User: The target is BadR, a bacterial transcriptional activatory protein, or possibly one domain of it: MPQERRTEQGEAVTALILDVFRLNGRLLIEGDRLVSGLGLTSARWQILGAIAYADQPESVAAHARTMGVHRQGVQRIVNEMHKEGIIGFEPNPHHKRAHLVVLTQKGKTLYEAAILRQNPWVNELSTGLSLDDLMTAQKVIDLLRTRLEEASTQESES

The starting design is a 91-residue minibinder: VPMTAEEKEAFLFMVVATRDMMEAKGAPQSEVDRLNAYFDLFRRGELSPAAVREFLAFLERLIDRYQDPESTRAIRRHSRKMLEYLRRSGQ

How does it sit on the target?

Expert: The prediction gives it no reliable placement, so there are no starting contacts to describe. All structures and binding outcomes here are computed, with no experimental measurement behind them.

User: Would the R19F variant bind the target less well than the starting design?

Expert: No, it is predicted to bind far better, and it becomes the incumbent, the design that further changes build on. The binder now has a defined position, with Phe19 in its first helix lying against the target's Gln105 and Lys106. Both have hydrocarbon stretches below their polar tips, which plausibly suit an aromatic ring better than a positively charged arginine.

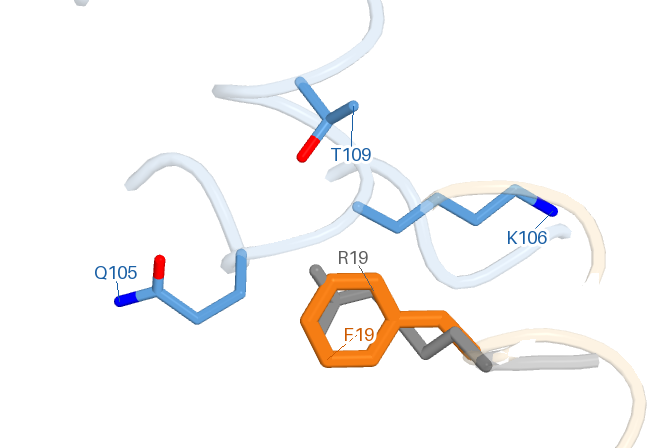
R19F is shown with the old side chain in gray, the new one in orange and target residues Gln105, Lys106 and Thr109 in blue. Only one of the repeated predictions is pictured each time, with dashes for its possible hydrogen bonds; the discussion ignores those that don't recur across predictions.

User: What's the verdict on F13L?

Expert: Favourable: predicted binding improves greatly, and this is the new incumbent. Phe13 and its replacement Leu13, in the first helix, both rest on the target's loop residue Leu38. The smaller side chain may fit more comfortably, but the contacts alone don't explain so large a gain.

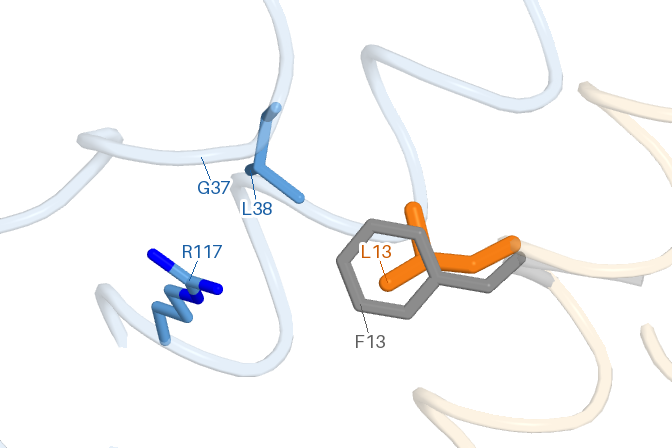
F13L is shown with target residues Gly37, Leu38 and Arg117.

User: Good or bad for binding: N36V with F39L?

Expert: Good, by the prediction, and both second-helix changes carry forward. Val36 keeps Asn36's contact with the target's Gln105. Phe39 lies against the target's Lys108 and Thr109, whereas Leu39 only grazes Gln105, Thr109 and Glu112. Elsewhere, binder Arg43 gains a hydrogen bond to Gln105, and binder Leu12 loses contact with target Leu116. Removing the ring may let the helix settle differently, though neither change can take the credit alone.

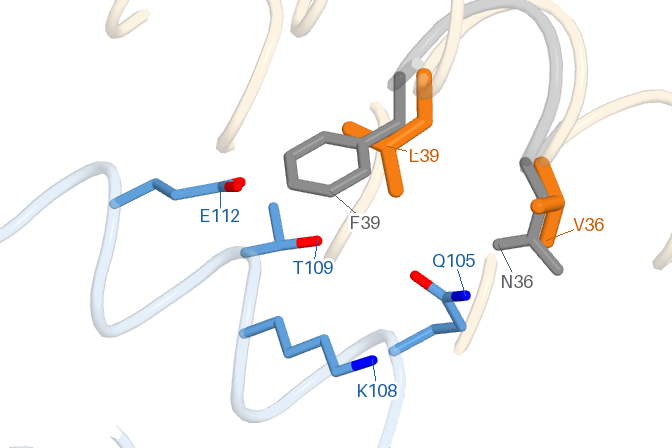
F39L and N36V are shown with target residues Gln105, Lys108, Thr109 and Glu112.

User: Real talk, is K8I with R43Y bad news for binding?

Expert: Yes, predicted binding suffers badly, so the incumbent stays. In the first helix, Ile8 touches the target's Leu116 as Lys8 does. Tyr43 still leans on the target's Glu112, but lacks arginine's salt bridge to it and the hydrogen bond to target Gln105. Those losses are the likelier cause, although K8I may contribute.

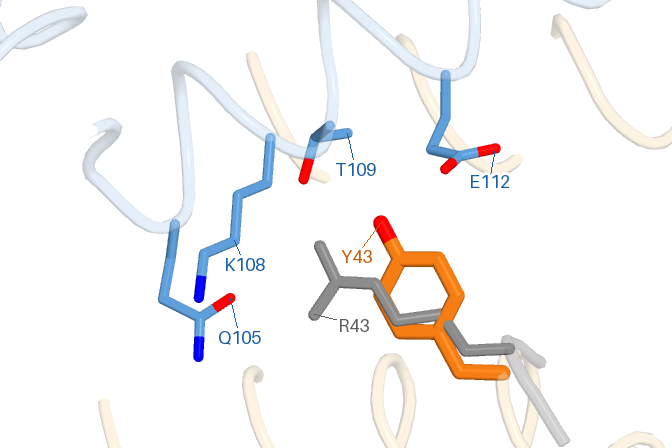
R43Y is shown with target residues Gln105, Lys108, Thr109 and Glu112.

User: Could L12A with A57D boost affinity for the target?

Expert: No, the pair is expected to reduce it. Leu12, in the first helix, covers the target's Thr109, Glu112 and Ala113, while the short Ala12 just brushes Thr109 and Ala113. Position 57, in the binder's third helix, makes no lasting target contact either way. Thinner packing may explain the drop, despite a new hydrogen bond from binder Arg43 to Thr109.

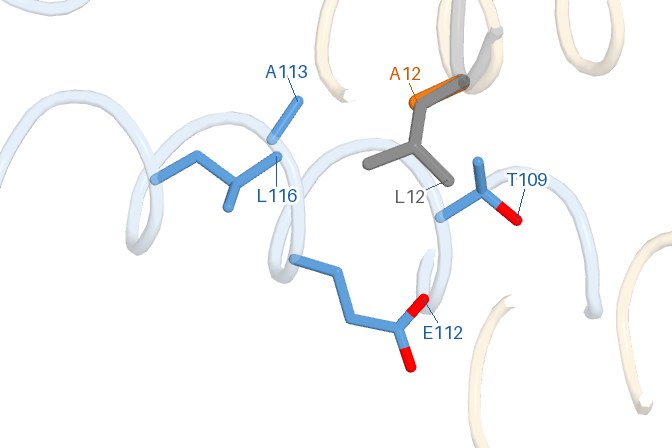
L12A is shown with target residues Thr109, Glu112, Ala113 and Leu116.

User: Is binding better after R43K, or not?

Expert: Not. It's predicted to be far worse. Lys43 keeps the positive charge, yet only skims the target's Gln105 and Lys108. The hydrogen bond to Gln105 goes, as do the packing and salt bridge with target Glu112. This single change suggests that charge is not enough: arginine's longer reach and broad guanidinium group probably let it engage both partners at once.

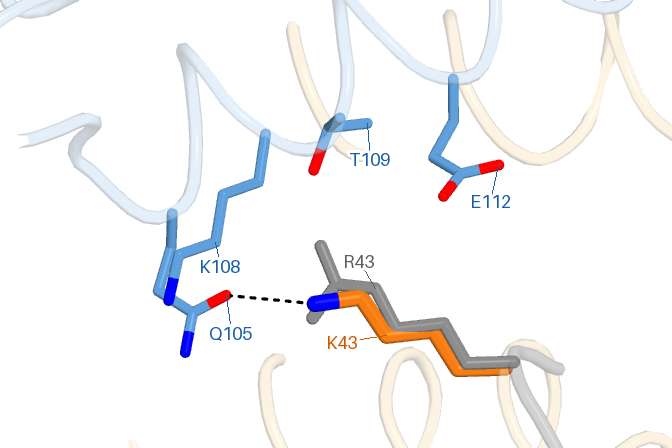
R43K is shown with target residues Gln105, Lys108, Thr109 and Glu112.

User: Would a design with E23Y and R43F bind less well than the incumbent?

Expert: Yes, far less well in the prediction. Glu23, in the first helix, has a faint contact with the target's loop residue Gly85, and Tyr23 finds no steady partner. Phe43 rests on the target's Glu112 but can supply neither of arginine's polar bonds, which probably matters more.

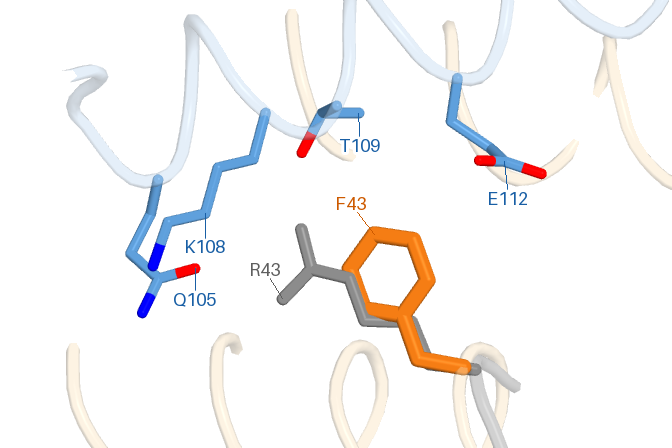
R43F is shown with target residues Gln105, Lys108, Thr109 and Glu112.

User: What's the verdict on L13I with E23P?

Expert: Unfavourable, with weaker computed binding. Ile13 still meets the target's Leu38, Pro23 gives up the light touch on target Gly85, and binder Glu9 gains packing against target Arg117. These small shifts don't explain the result. Proline may disturb the first helix, or isoleucine's branching near the backbone may fit less well.

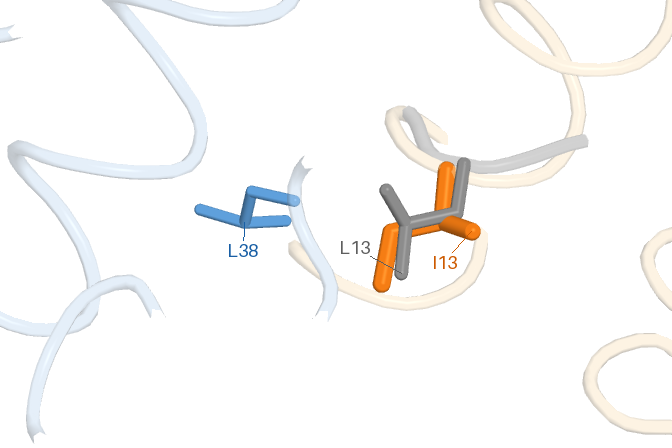
L13I is shown with target residue Leu38.

User: Good or bad for binding: L13V with L39Y?

Expert: Bad, with a large predicted loss. The binder no longer has a dependable placement, so its new contacts can't be read. Valine may fall short of the target's Leu38, or tyrosine may crowd the target helix that Leu39 only grazes. The two effects can't be separated here.

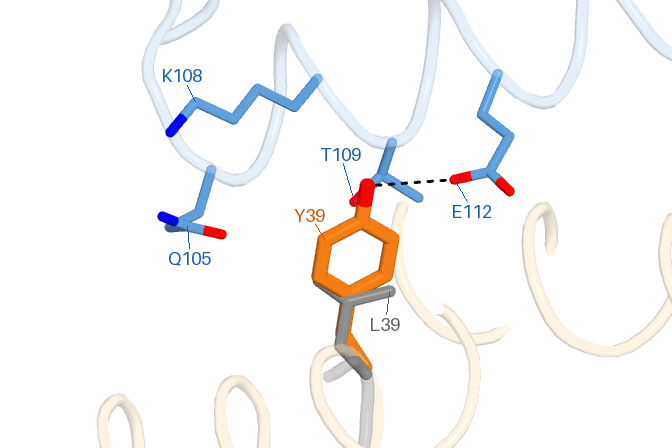
L39Y is shown with target residues Gln105, Lys108, Thr109 and Glu112.

User: Is L12Q bad news for binding?

Expert: No, it's neutral news: modelled binding is about the same, and the incumbent keeps Leu12. Gln12 holds on to the target's Thr109 and Ala113 but not Glu112, and binder Val15 loses its packing on Thr109. A neutral polar side chain of roughly leucine's size seems acceptable here.

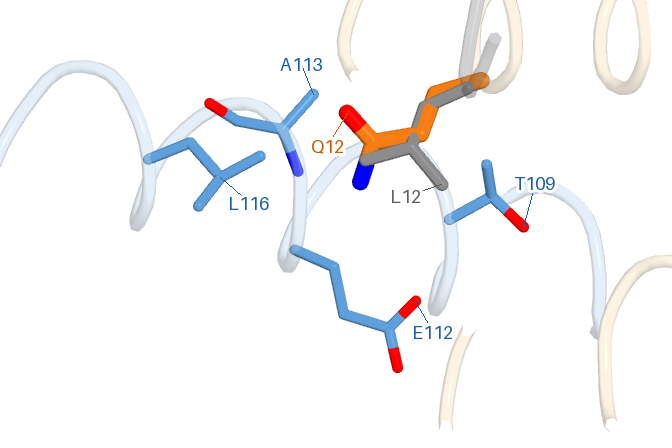
L12Q is shown with target residues Thr109, Glu112, Ala113 and Leu116.

User: Could L12A with R43W strengthen binding?

Expert: No, it is predicted to weaken binding sharply, leaving no trustworthy bound arrangement. Alanine offers less surface than Leu12 to the target's Thr109 and Ala113, and tryptophan cannot replace Arg43's salt bridge to target Glu112. Weakening the hold of both helices at once may be too much.

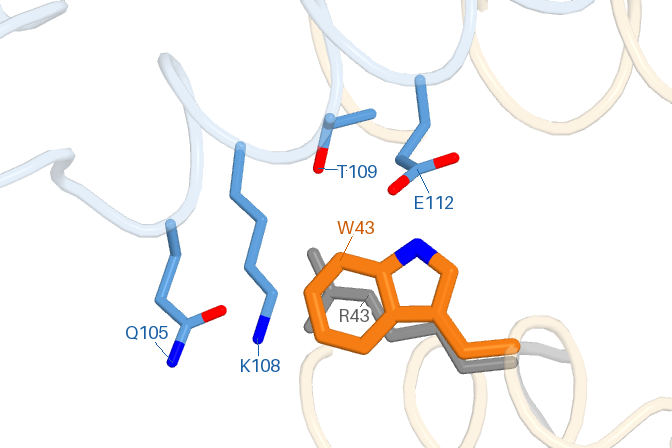
R43W is shown with target residues Gln105, Lys108, Thr109 and Glu112.

User: Is binding better after D20Y, or not?

Expert: It's worse, according to the prediction. Asp20, in the first helix, forms a salt bridge with the target's Lys106, whereas Tyr20 simply lies against that lysine. Binder Glu23 picks up a salt bridge to Lys106, but apparently doesn't make up the loss.

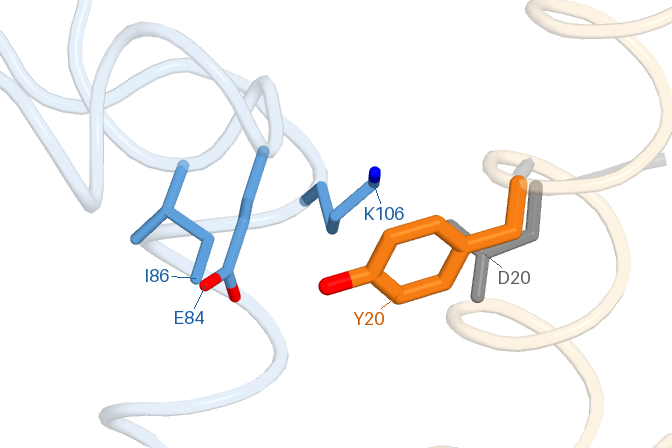
D20Y is shown with target residues Glu84, Ile86 and Lys106.

User: Would a design with V15N and R43Y bind less well than the incumbent?

Expert: Yes, it is expected to bind less well. Val15, in the first helix, sits against the target's Thr109, which Asn15 scarcely reaches. Tyr43 again keeps only the packing on target Glu112. Binder Leu12 regains contact with target Leu116, though it is unclear whether that explains a smaller drop than with K8I and R43Y.

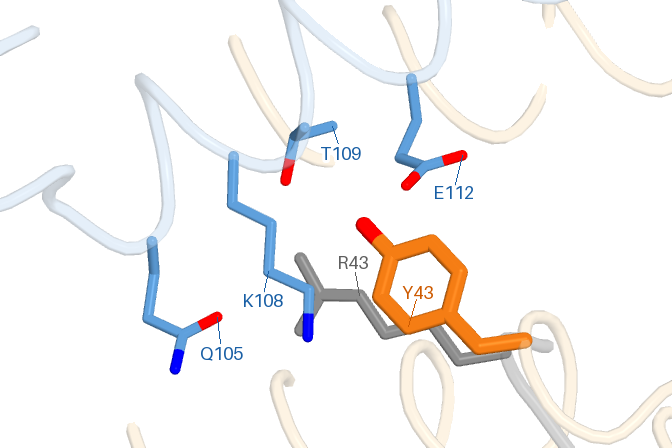
R43Y is shown with target residues Gln105, Lys108, Thr109 and Glu112.

User: What's the verdict on E9R with L12Y?

Expert: Unfavourable, with much weaker predicted binding. Glu9, in the first helix, forms a salt bridge with the target's Arg117, and Arg9 puts a positive charge beside it instead. Tyr12 keeps leucine's contacts and adds target Leu116. Repulsion is the likelier culprit, but the bulkier ring could carry its own cost.

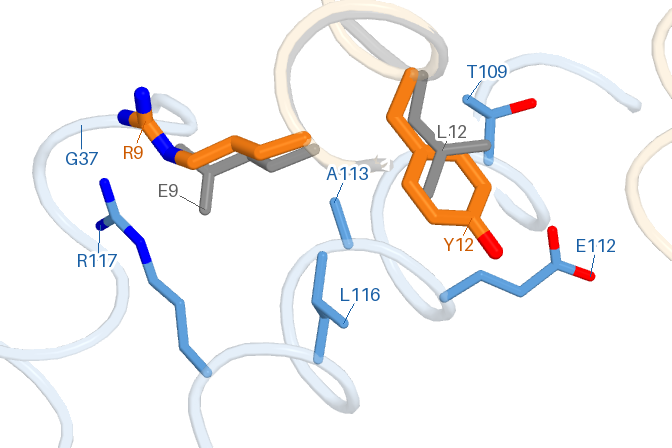
L12Y and E9R are shown with target residues including Thr109, Glu112, Ala113, Leu116 and Arg117.

User: Good or bad for binding: L12E with V36N?

Expert: Bad. Computed binding falls steeply, and the binder's position becomes uncertain. Glu12 brings a negative charge to where leucine touches the target's Glu112, so repulsion is plausible, especially as neutral glutamine is tolerated. Restoring Asn36, where valine meets the target's Gln105, may also contribute.

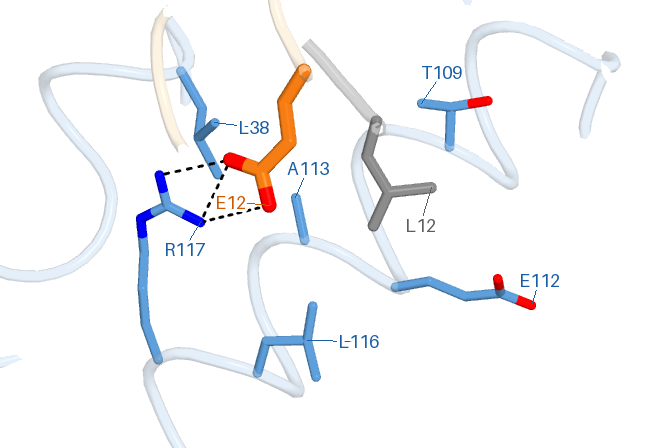
L12E is shown with target residues including Thr109, Glu112, Ala113 and Leu116.

User: Real talk, is D20R bad news for binding?

Expert: Yes, predicted binding suffers. Asp20's salt bridge gives way to a like charge near the target's Lys106, and binder Glu23 again pairs with that lysine. Together with D20Y, this suggests that position 20 prefers a negative charge.

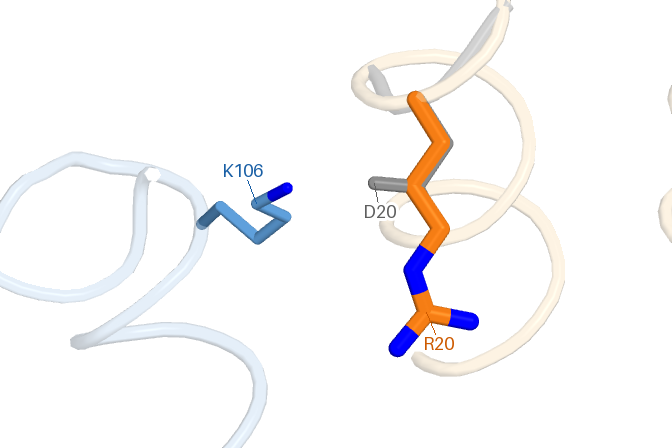
D20R is shown with target residue Lys106.

User: Which design ranks best overall?

Expert: The incumbent carrying F13L, R19F, N36V and F39L. It has a confidently modelled interface and is predicted to bind far better than the start.

Its sequence is: VPMTAEEKEAFLLMVVATFDMMEAKGAPQSEVDRLVAYLDLFRRGELSPAAVREFLAFLERLIDRYQDPESTRAIRRHSRKMLEYLRRSGQ

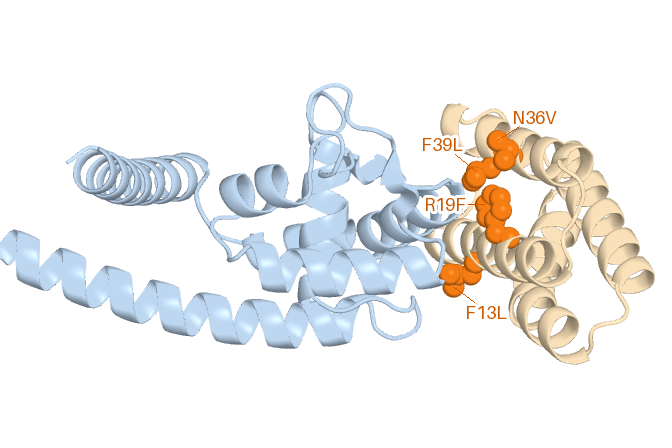
The whole final complex is shown with the target in pale blue, the binder in pale orange and the side chains that differ from the start as orange spheres.

User: What does this target want from a binder?

Expert: The predictions favour two binder helices set against the target's helical stretch from Gln105 to Arg117, with hydrophobic packing flanked by matched charges. In the first helix, they favour aromatic Phe19 on the target's Gln105 and Lys106, and leucine over phenylalanine at position 13, facing target Leu38. Binder Leu12, Val15 and Val16 gather around target Thr109, with glutamine tolerated at 12, while binder Lys8 rests on target Leu116. The binder's acidic Glu9 and Asp20 pair with the target's Arg117 and Lys106, respectively.

In the second helix, they favour Val36 and Leu39 as a pair, and arginine at 43 to link the target's Gln105 and Glu112. Even lysine is a poor substitute there.

They argue against arginine at binder position 19 and against removing the acid at 20. Aromatics at 43, arginine at 9, alanine or glutamate at 12, proline at 23 and tyrosine at 39 also look worth avoiding, though that evidence comes only from paired changes.